Side-chain recognition between a nanobody and a sigma factor domain protein

The target was the RNA polymerase sigma factor 70 region 4 type 2 domain-containing protein of Paenibacillus larvae: MEEQIRNDILHQAINQLKPKYRQIIIEFYFQEKPYKEIAQRLGLSQQALAQTLFRARKKLLHYFSKKWGRQTP

The starting nanobody, numbered sequentially, was: EVQLQASGGGLVQAGGSLRLSCAASGSLSGYDTVAWYRQSPGKERELVAKSALDYIAYADSVKGRFTISNDAAKNTVDLQMNSLKPEDTAVYYCNAGDGLWRIITGRGLDVWGQGTQVTVSS

Modelled complex:
Amino acid sequence: MEEQIRNDILHQAINQLKPKYRQIIIEFYFQEKPYKEIAQRLGLSQQALAQTLFRARKKLLHYFSKKWGRQTP
Amino acid sequence: EVQLQASGGGLVQAGGSLRLSCAASGSLSGYDTVAWYRQSPGKERELVAKSALDYIAYADSVKGRFTISNDAAKNTVDLQMNSLKPEDTAVYYCNAGDGLWRIITGRGLDVWGQGTQVTVSS
Repeated sequence: MEEQIRNDILHQAINQLKPKYRQIIIEFYFQEKPYKEIAQRLGLSQQALAQTLFRARKKLLHYFSKKWGRQTP
Repeated sequence: EVQLQASGGGLVQAGGSLRLSCAASGSLSGYDTVAWYRQSPGKERELVAKSALDYIAYADSVKGRFTISNDAAKNTVDLQMNSLKPEDTAVYYCNAGDGLWRIITGRGLDVWGQGTQVTVSS
């Protein structure tokens, strides 16, 4: 039950990300694409991609924590 | 404590089809992903197909030929393999994990089933 709520909130938080952040999160973590492939598609250096992933993860955590706080007193 | 069992492998001629099934011995409610991987002798294990929520991904080498799906009647996650080629010969493994949750936590759990051998003859 809590796992289903967690997964629902995680899905909502992913969908709240800006399209660029959401795409990179999906490609790297879900689709398991290498940094090089994602960076080439986006015209970024691998370092710039790593920073973008870091920012995307931070924003995802922010949205998740906010939604999770509403579900768990 | 969840155990996975992959089944459906066998010997098939090139161009043929097989359907693999991944059955769980317990609840998967804590896991957000199910995936199929394969490993040929002397090679590293590679992703074949992954499904989580409404996201589905396939390796380029199987795209258009393989389909991952849920079978609600059997409570399994299946891999339909069509137009099989000799290079698809491998041991196929199913995996369940909390891969999306891992994005948040930096660590996660996954479970692996025993593999099922697929052999495609030319």

All structures and binding outcomes were computed predictions, not measurements.

1. S29->P/D54->G altered CDR1 and CDR2 of the starting template, which had no reliable placement on the target. The mutant was predicted to bind worse and was dropped. It too lacked a clear pose, so no contacts explained the loss.

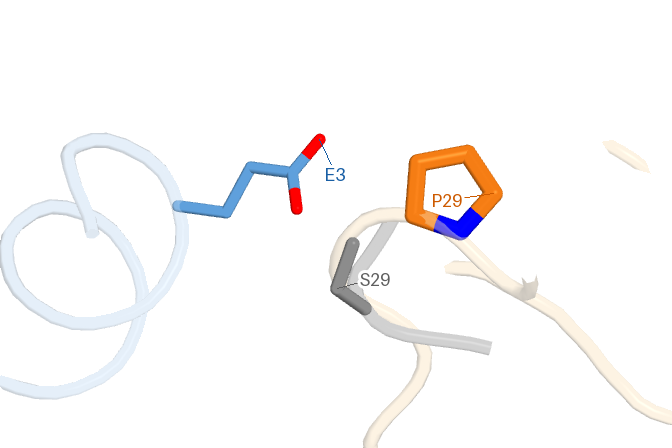
S29->P near target E3, with the old binder laid onto the new pose, the old side chain gray, the new orange and the target blue. Dashes in these pictures mark polar contacts in a single prediction; the text counts only contacts that most of the models share.

2. D32->N/L53->G/L100->S/W101->S changed all three CDRs of the same template. Owing to these changes, the modelled complex weakened, and the template stayed. The pose remained uncertain, but removing three large hydrophobic side chains may have left less surface to bury.

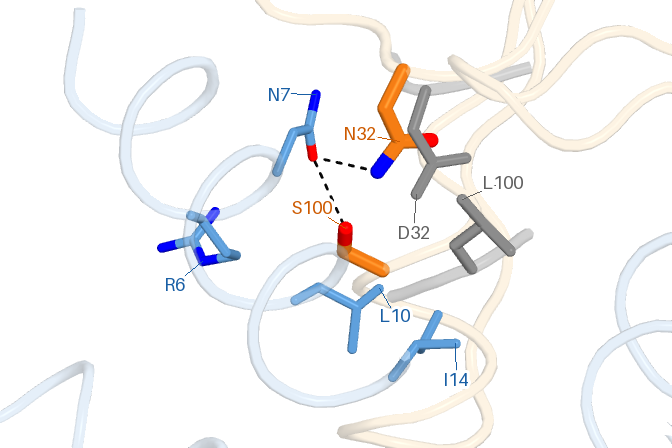
L100->S/D32->N with target R6, N7, L10 and I14.

3. D32->N/G99->V removed a charge from CDR1 and added a side chain in CDR3, at positions with no assignable contacts. Predicted affinity improved, and this mutant became the template. In the pose that emerged, N32 hydrogen-bonded to target N7, and V99 lay against target Y29 and F30. Amide pairing, burial of aromatic surface or both could have helped.

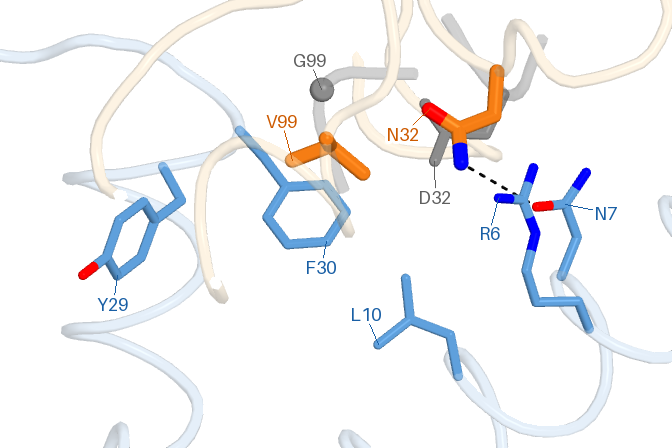
D32->N/G99->V with target N7, Y29 and F30.

4. I103->T/I104->N replaced two CDR3 residues whose backbones hydrogen-bonded to target R57; I103 also nestled among target Y29, L60 and L61. The model estimated that binding diminished, and the changes were discarded. No dependable pose remained, perhaps because threonine suited that hydrophobic patch poorly.

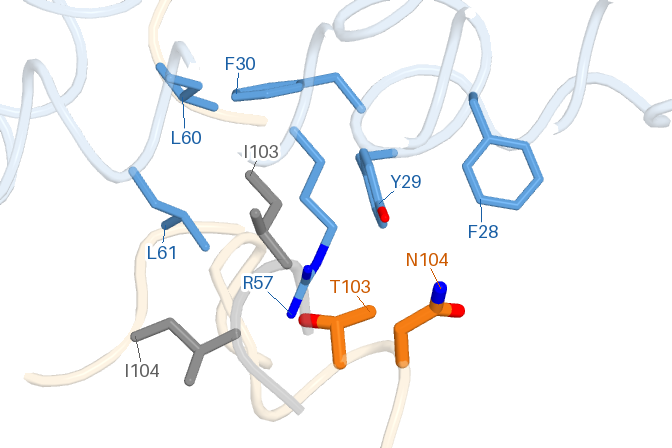
I103->T/I104->N laid onto the template's pose, with target Y29, R57, L60 and L61.

5. L53->V/D98->Y shortened a CDR2 leucine touching target N7, L10 and F30, and replaced a CDR3 aspartate salt-bridged to target R6. The mutant was expected to bind worse and was set aside. Its placement was uncertain; shorter reach or the missing charge could have been responsible.

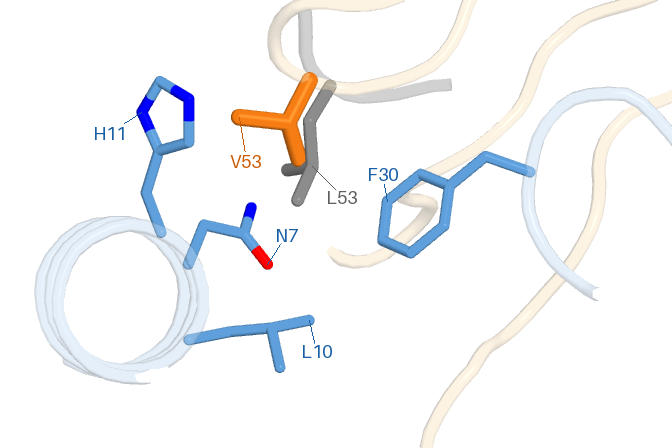
L53->V laid onto the template's pose, with target N7, L10 and F30.

6. L53->G/V99->L removed the same leucine side chain and enlarged the valine beside target Y29 and F30. With these changes the computed complex weakened, so the template stood. The pose became unclear, possibly because both changes disturbed the packing around target F30.

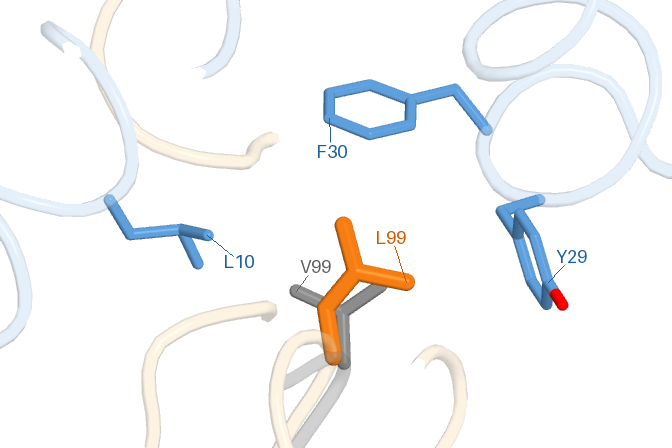
V99->L with target L10, Y29 and F30.

7. A52->P/Y55->F/D98->T/V99->F altered the salt-bridging aspartate and three residues touching target F30, of which Y55 in CDR2 also reached target H11, I14 and I26. Predicted affinity fell below that of the template, which was retained. Without a trustworthy pose, the cause could not be traced.

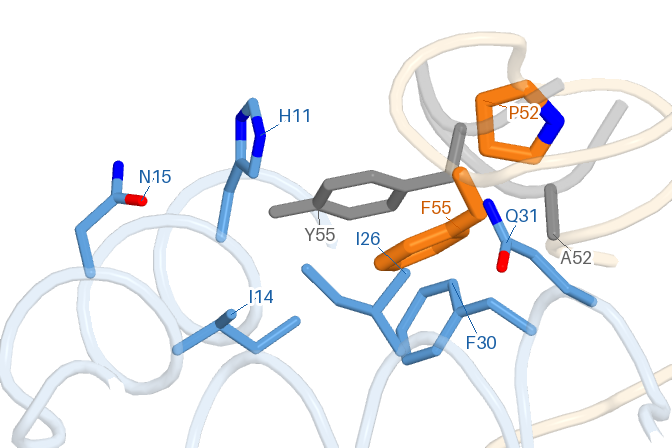
Y55->F/A52->P laid onto the template's pose, with target H11, I14, I26 and F30.

8. A52->Y/I56->L/V99->P/I103->Y changed two neighbours of target F30, a CDR2 residue grazing target Q31, and the isoleucine against target Y29, L60 and L61. Estimated binding dropped sharply, and the mutant was abandoned. It had no clear placement; bulky tyrosines or a proline-constrained CDR3 may have spoiled the fit.

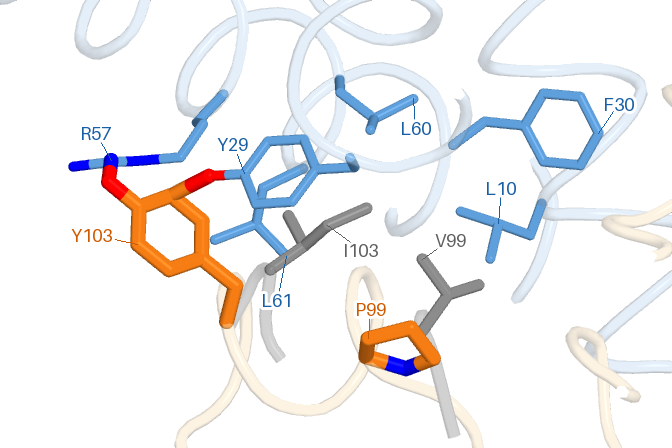
I103->Y/V99->P with target Y29, F30, L60 and L61.

9. A52->F/Y55->L redistributed bulk in CDR2, where A52 had touched target F30 and Y55 had covered target H11, I14, I26 and F30. The mutant was predicted to bind far better and became the template. F52 spanned target N7, L10, H11 and F30, taking over the L10 and F30 contacts from binder L53, while L55 met target I14 and F30. Binder S29 and G30 gained hydrogen bonds to target E3. The new ring plausibly filled space between the helices, although the two changes were not separated.

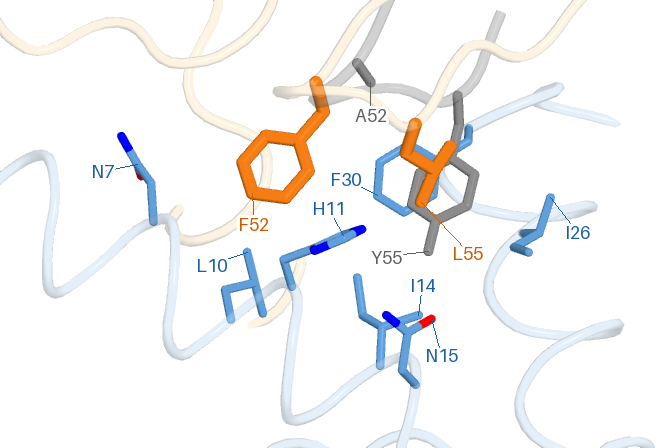
Y55->L/A52->F with target N7, L10, H11, I14 and F30.

10. V99->S/I103->P replaced the CDR3 residues resting on target F30 and on target Y29, L60 and L61, respectively. Owing to this pair, the modelled complex weakened greatly, and neither change was kept. The pose shifted: S99 only brushed the aromatic rings, P103 missed target L61, and hydrogen bonds to target E3 and N7 were lost. Both sites seemed to need fuller aliphatic side chains.

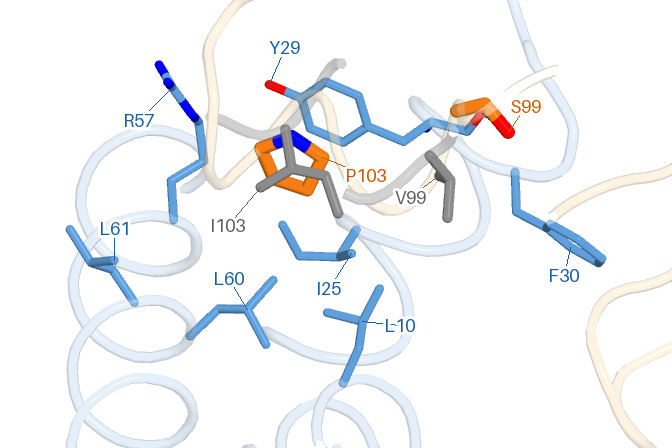
I103->P/V99->S with target Y29, F30, R57, L60 and L61.

11. L53->G/D54->T/D98->N/W101->L involved L53, now against target N7 and H11, D54, which grazed H11, and two CDR3 residues without persistent contacts. Predicted affinity rose, making this the new template. G53 and T54 only skimmed target H11, and N98 and L101 made no lasting contact, but the F52 backbone gained a hydrogen bond to H11. With F52 supplying the packing, glycine may have let the loop adjust; removing two negative charges could also have mattered.

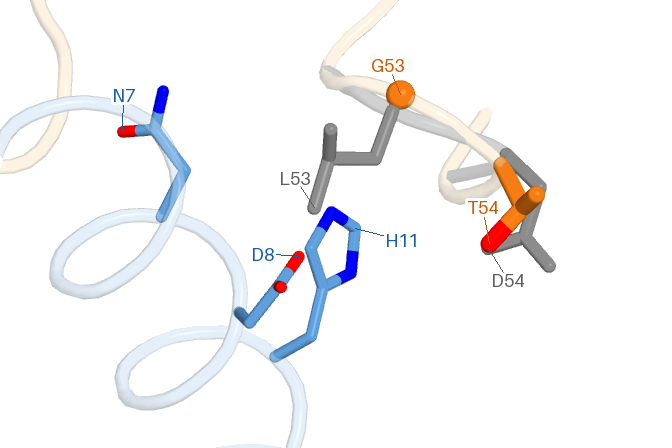
L53->G/D54->T with target N7, D8 and H11.

12. S29->T/L55->E/Y58->N/R102->H affected, in order, a hydrogen bond to target E3, packing against target I14 and F30, a CDR2 backbone bond to target Q31, and a CDR3 contact with target Y29. The model estimated much weaker binding, and the template stayed. H102 still met Y29, but T29 and N58 lacked those bonds, and E55 touched only target H11. A carboxylate was probably ill suited to the hydrophobic patch.

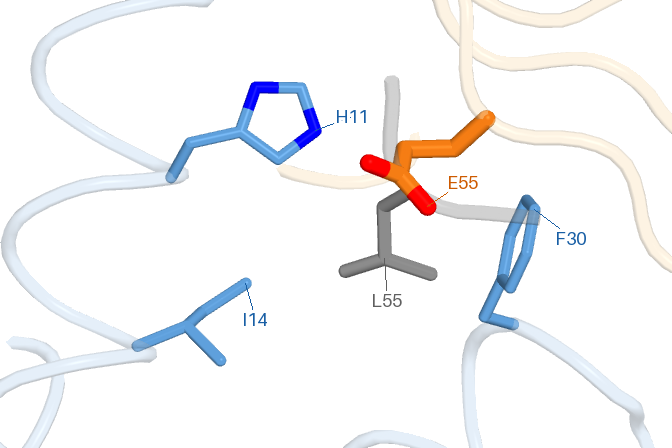
L55->E with target H11, I14 and F30.

13. L55->I/L100->S changed the leucine on target I14 and F30 and a CDR3 leucine on target R6, L10 and F64. The mutant was expected to bind worse and was dropped. I55 kept its partners and added target H11, whereas S100 merely grazed target N7 and L10, and binder I103 lost target L61. Reduced hydrophobic burial by CDR3 seemed the likelier cause.

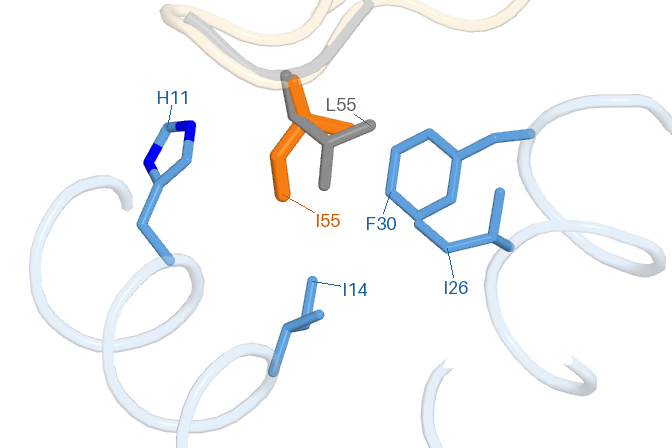
L55->I with target H11, I14, I26 and F30.

14. F52->S/L55->Y replaced the ring spanning target N7, L10, H11 and F30 and the leucine on target I14 and F30. As a result, the computed complex weakened markedly, and the template was retained. S52 hydrogen-bonded to target N7 and H11 but missed L10, while Y55 met target H11, I26 and F30. CDR1 lost its bonds to target E3 and N7. The new polar contacts apparently could not compensate.

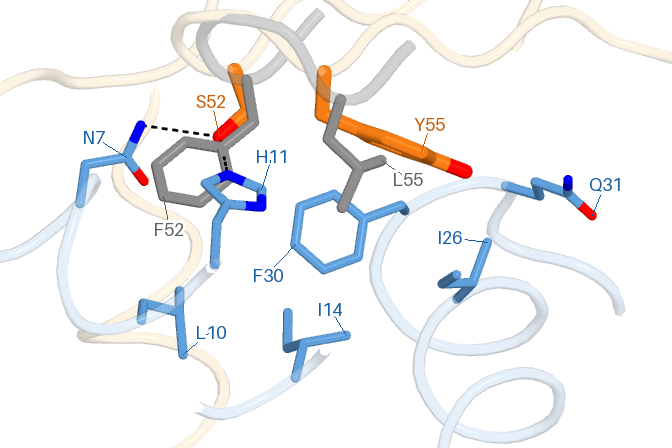
F52->S/L55->Y with target N7, L10, H11, I26 and F30.

15. F52->T/Y58->Q replaced the same ring and the tyrosine whose backbone bonded to target Q31. Predicted affinity fell far below the template's, and both changes were discarded. T52 hydrogen-bonded to target N7 and H11 without reaching L10, Q58 disengaged, and the same CDR1 bonds vanished. This recurrence suggested that F52 also helped seat CDR1.

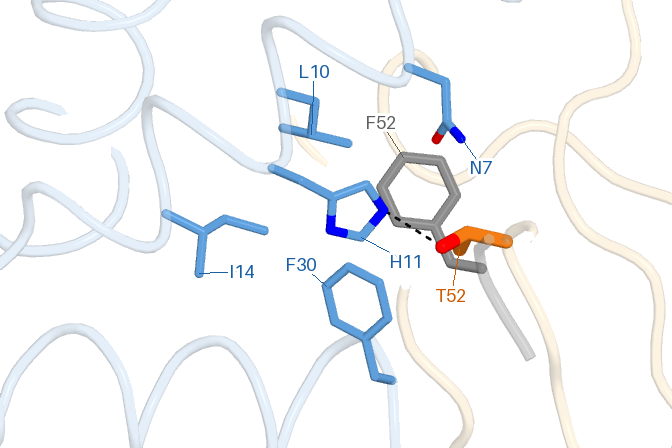
F52->T with target N7, L10, H11 and F30.

16. S29->A/G53->Y replaced the serine bonded to target E3 and the glycine skimming target H11. By the model's estimate, binding diminished greatly, so the template stood. A29 scarcely reached E3, Y53 engaged target D8 and H11, and framework Y37 and L47 lost their packing against target E32. Besides the missing serine bond, the added bulk may have tilted the binder.

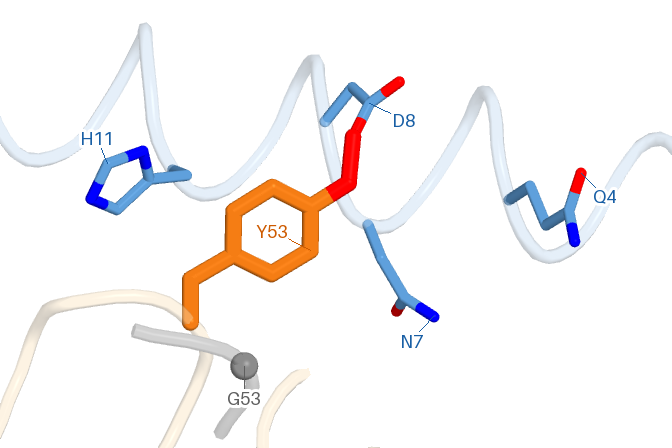
G53->Y with target Q4, N7, D8 and H11.

17. G53->K/Y58->K/R102->L/I103->P changed the residues beside target H11 and Q31 and two touching target Y29, with I103 also contacting target R57, L60 and L61. The mutant was predicted to bind far worse and was set aside. No reliable pose explained this, although proline at 103 had also accompanied a large loss in mutant 10.

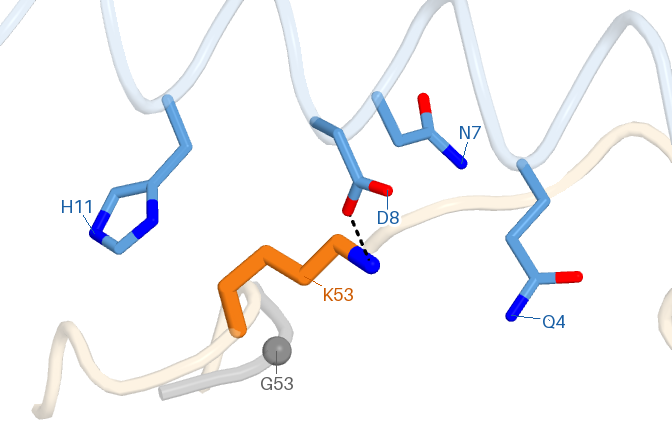
G53->K with target Q4, N7, D8 and H11.

The best design was mutant 11, carrying D32->N/A52->F/L53->G/D54->T/Y55->L/D98->N/G99->V/W101->L and predicted to bind far better than the start: EVQLQASGGGLVQAGGSLRLSCAASGSLSGYNTVAWYRQSPGKERELVAKSFGTLIAYADSVKGRFTISNDAAKNTVDLQMNSLKPEDTAVYYCNAGNVLLRIITGRGLDVWGQGTQVTVSS

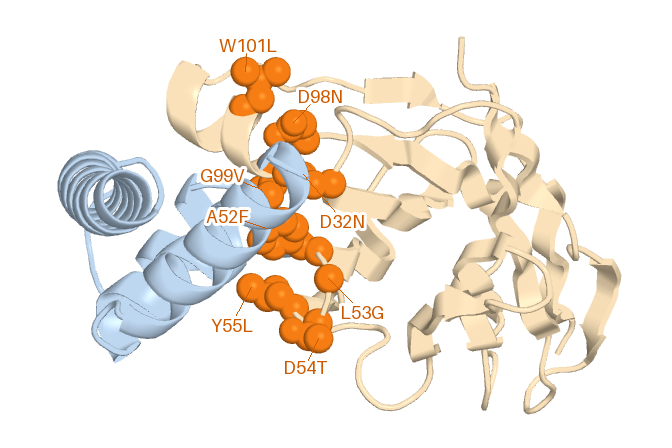
The final complex, with the target pale blue, the binder pale orange and side chains differing from the start as orange spheres.

The predictions favored hydrophobic coverage of the target's helices. In CDR2, this meant phenylalanine at 52 across target N7, L10, H11 and F30, glycine beside it at 53, and leucine at 55 on target I14 and F30. In CDR3, it meant valine at 99 on target F30, leucine at 100 on target L10 and F64, and isoleucine at 103 on target Y29, L60 and L61.

Around this core, the favored design paired binder S29 with target E3, binder N32 with target N7, and binder Y37 and K50 with target E32. Backbone hydrogen bonds joined position 58 to target Q31, and positions 103 and 104 to target R57.

Because changes always came in groups, individual preferences remained inferences. With that caution, the predictions argued against small polar residues at 52, 99, 100 and 103, a negative charge at 55, tyrosine or lysine at 53, and proline at 99 or 103. Extra hydrogen bonds did not make up for lost hydrophobic packing.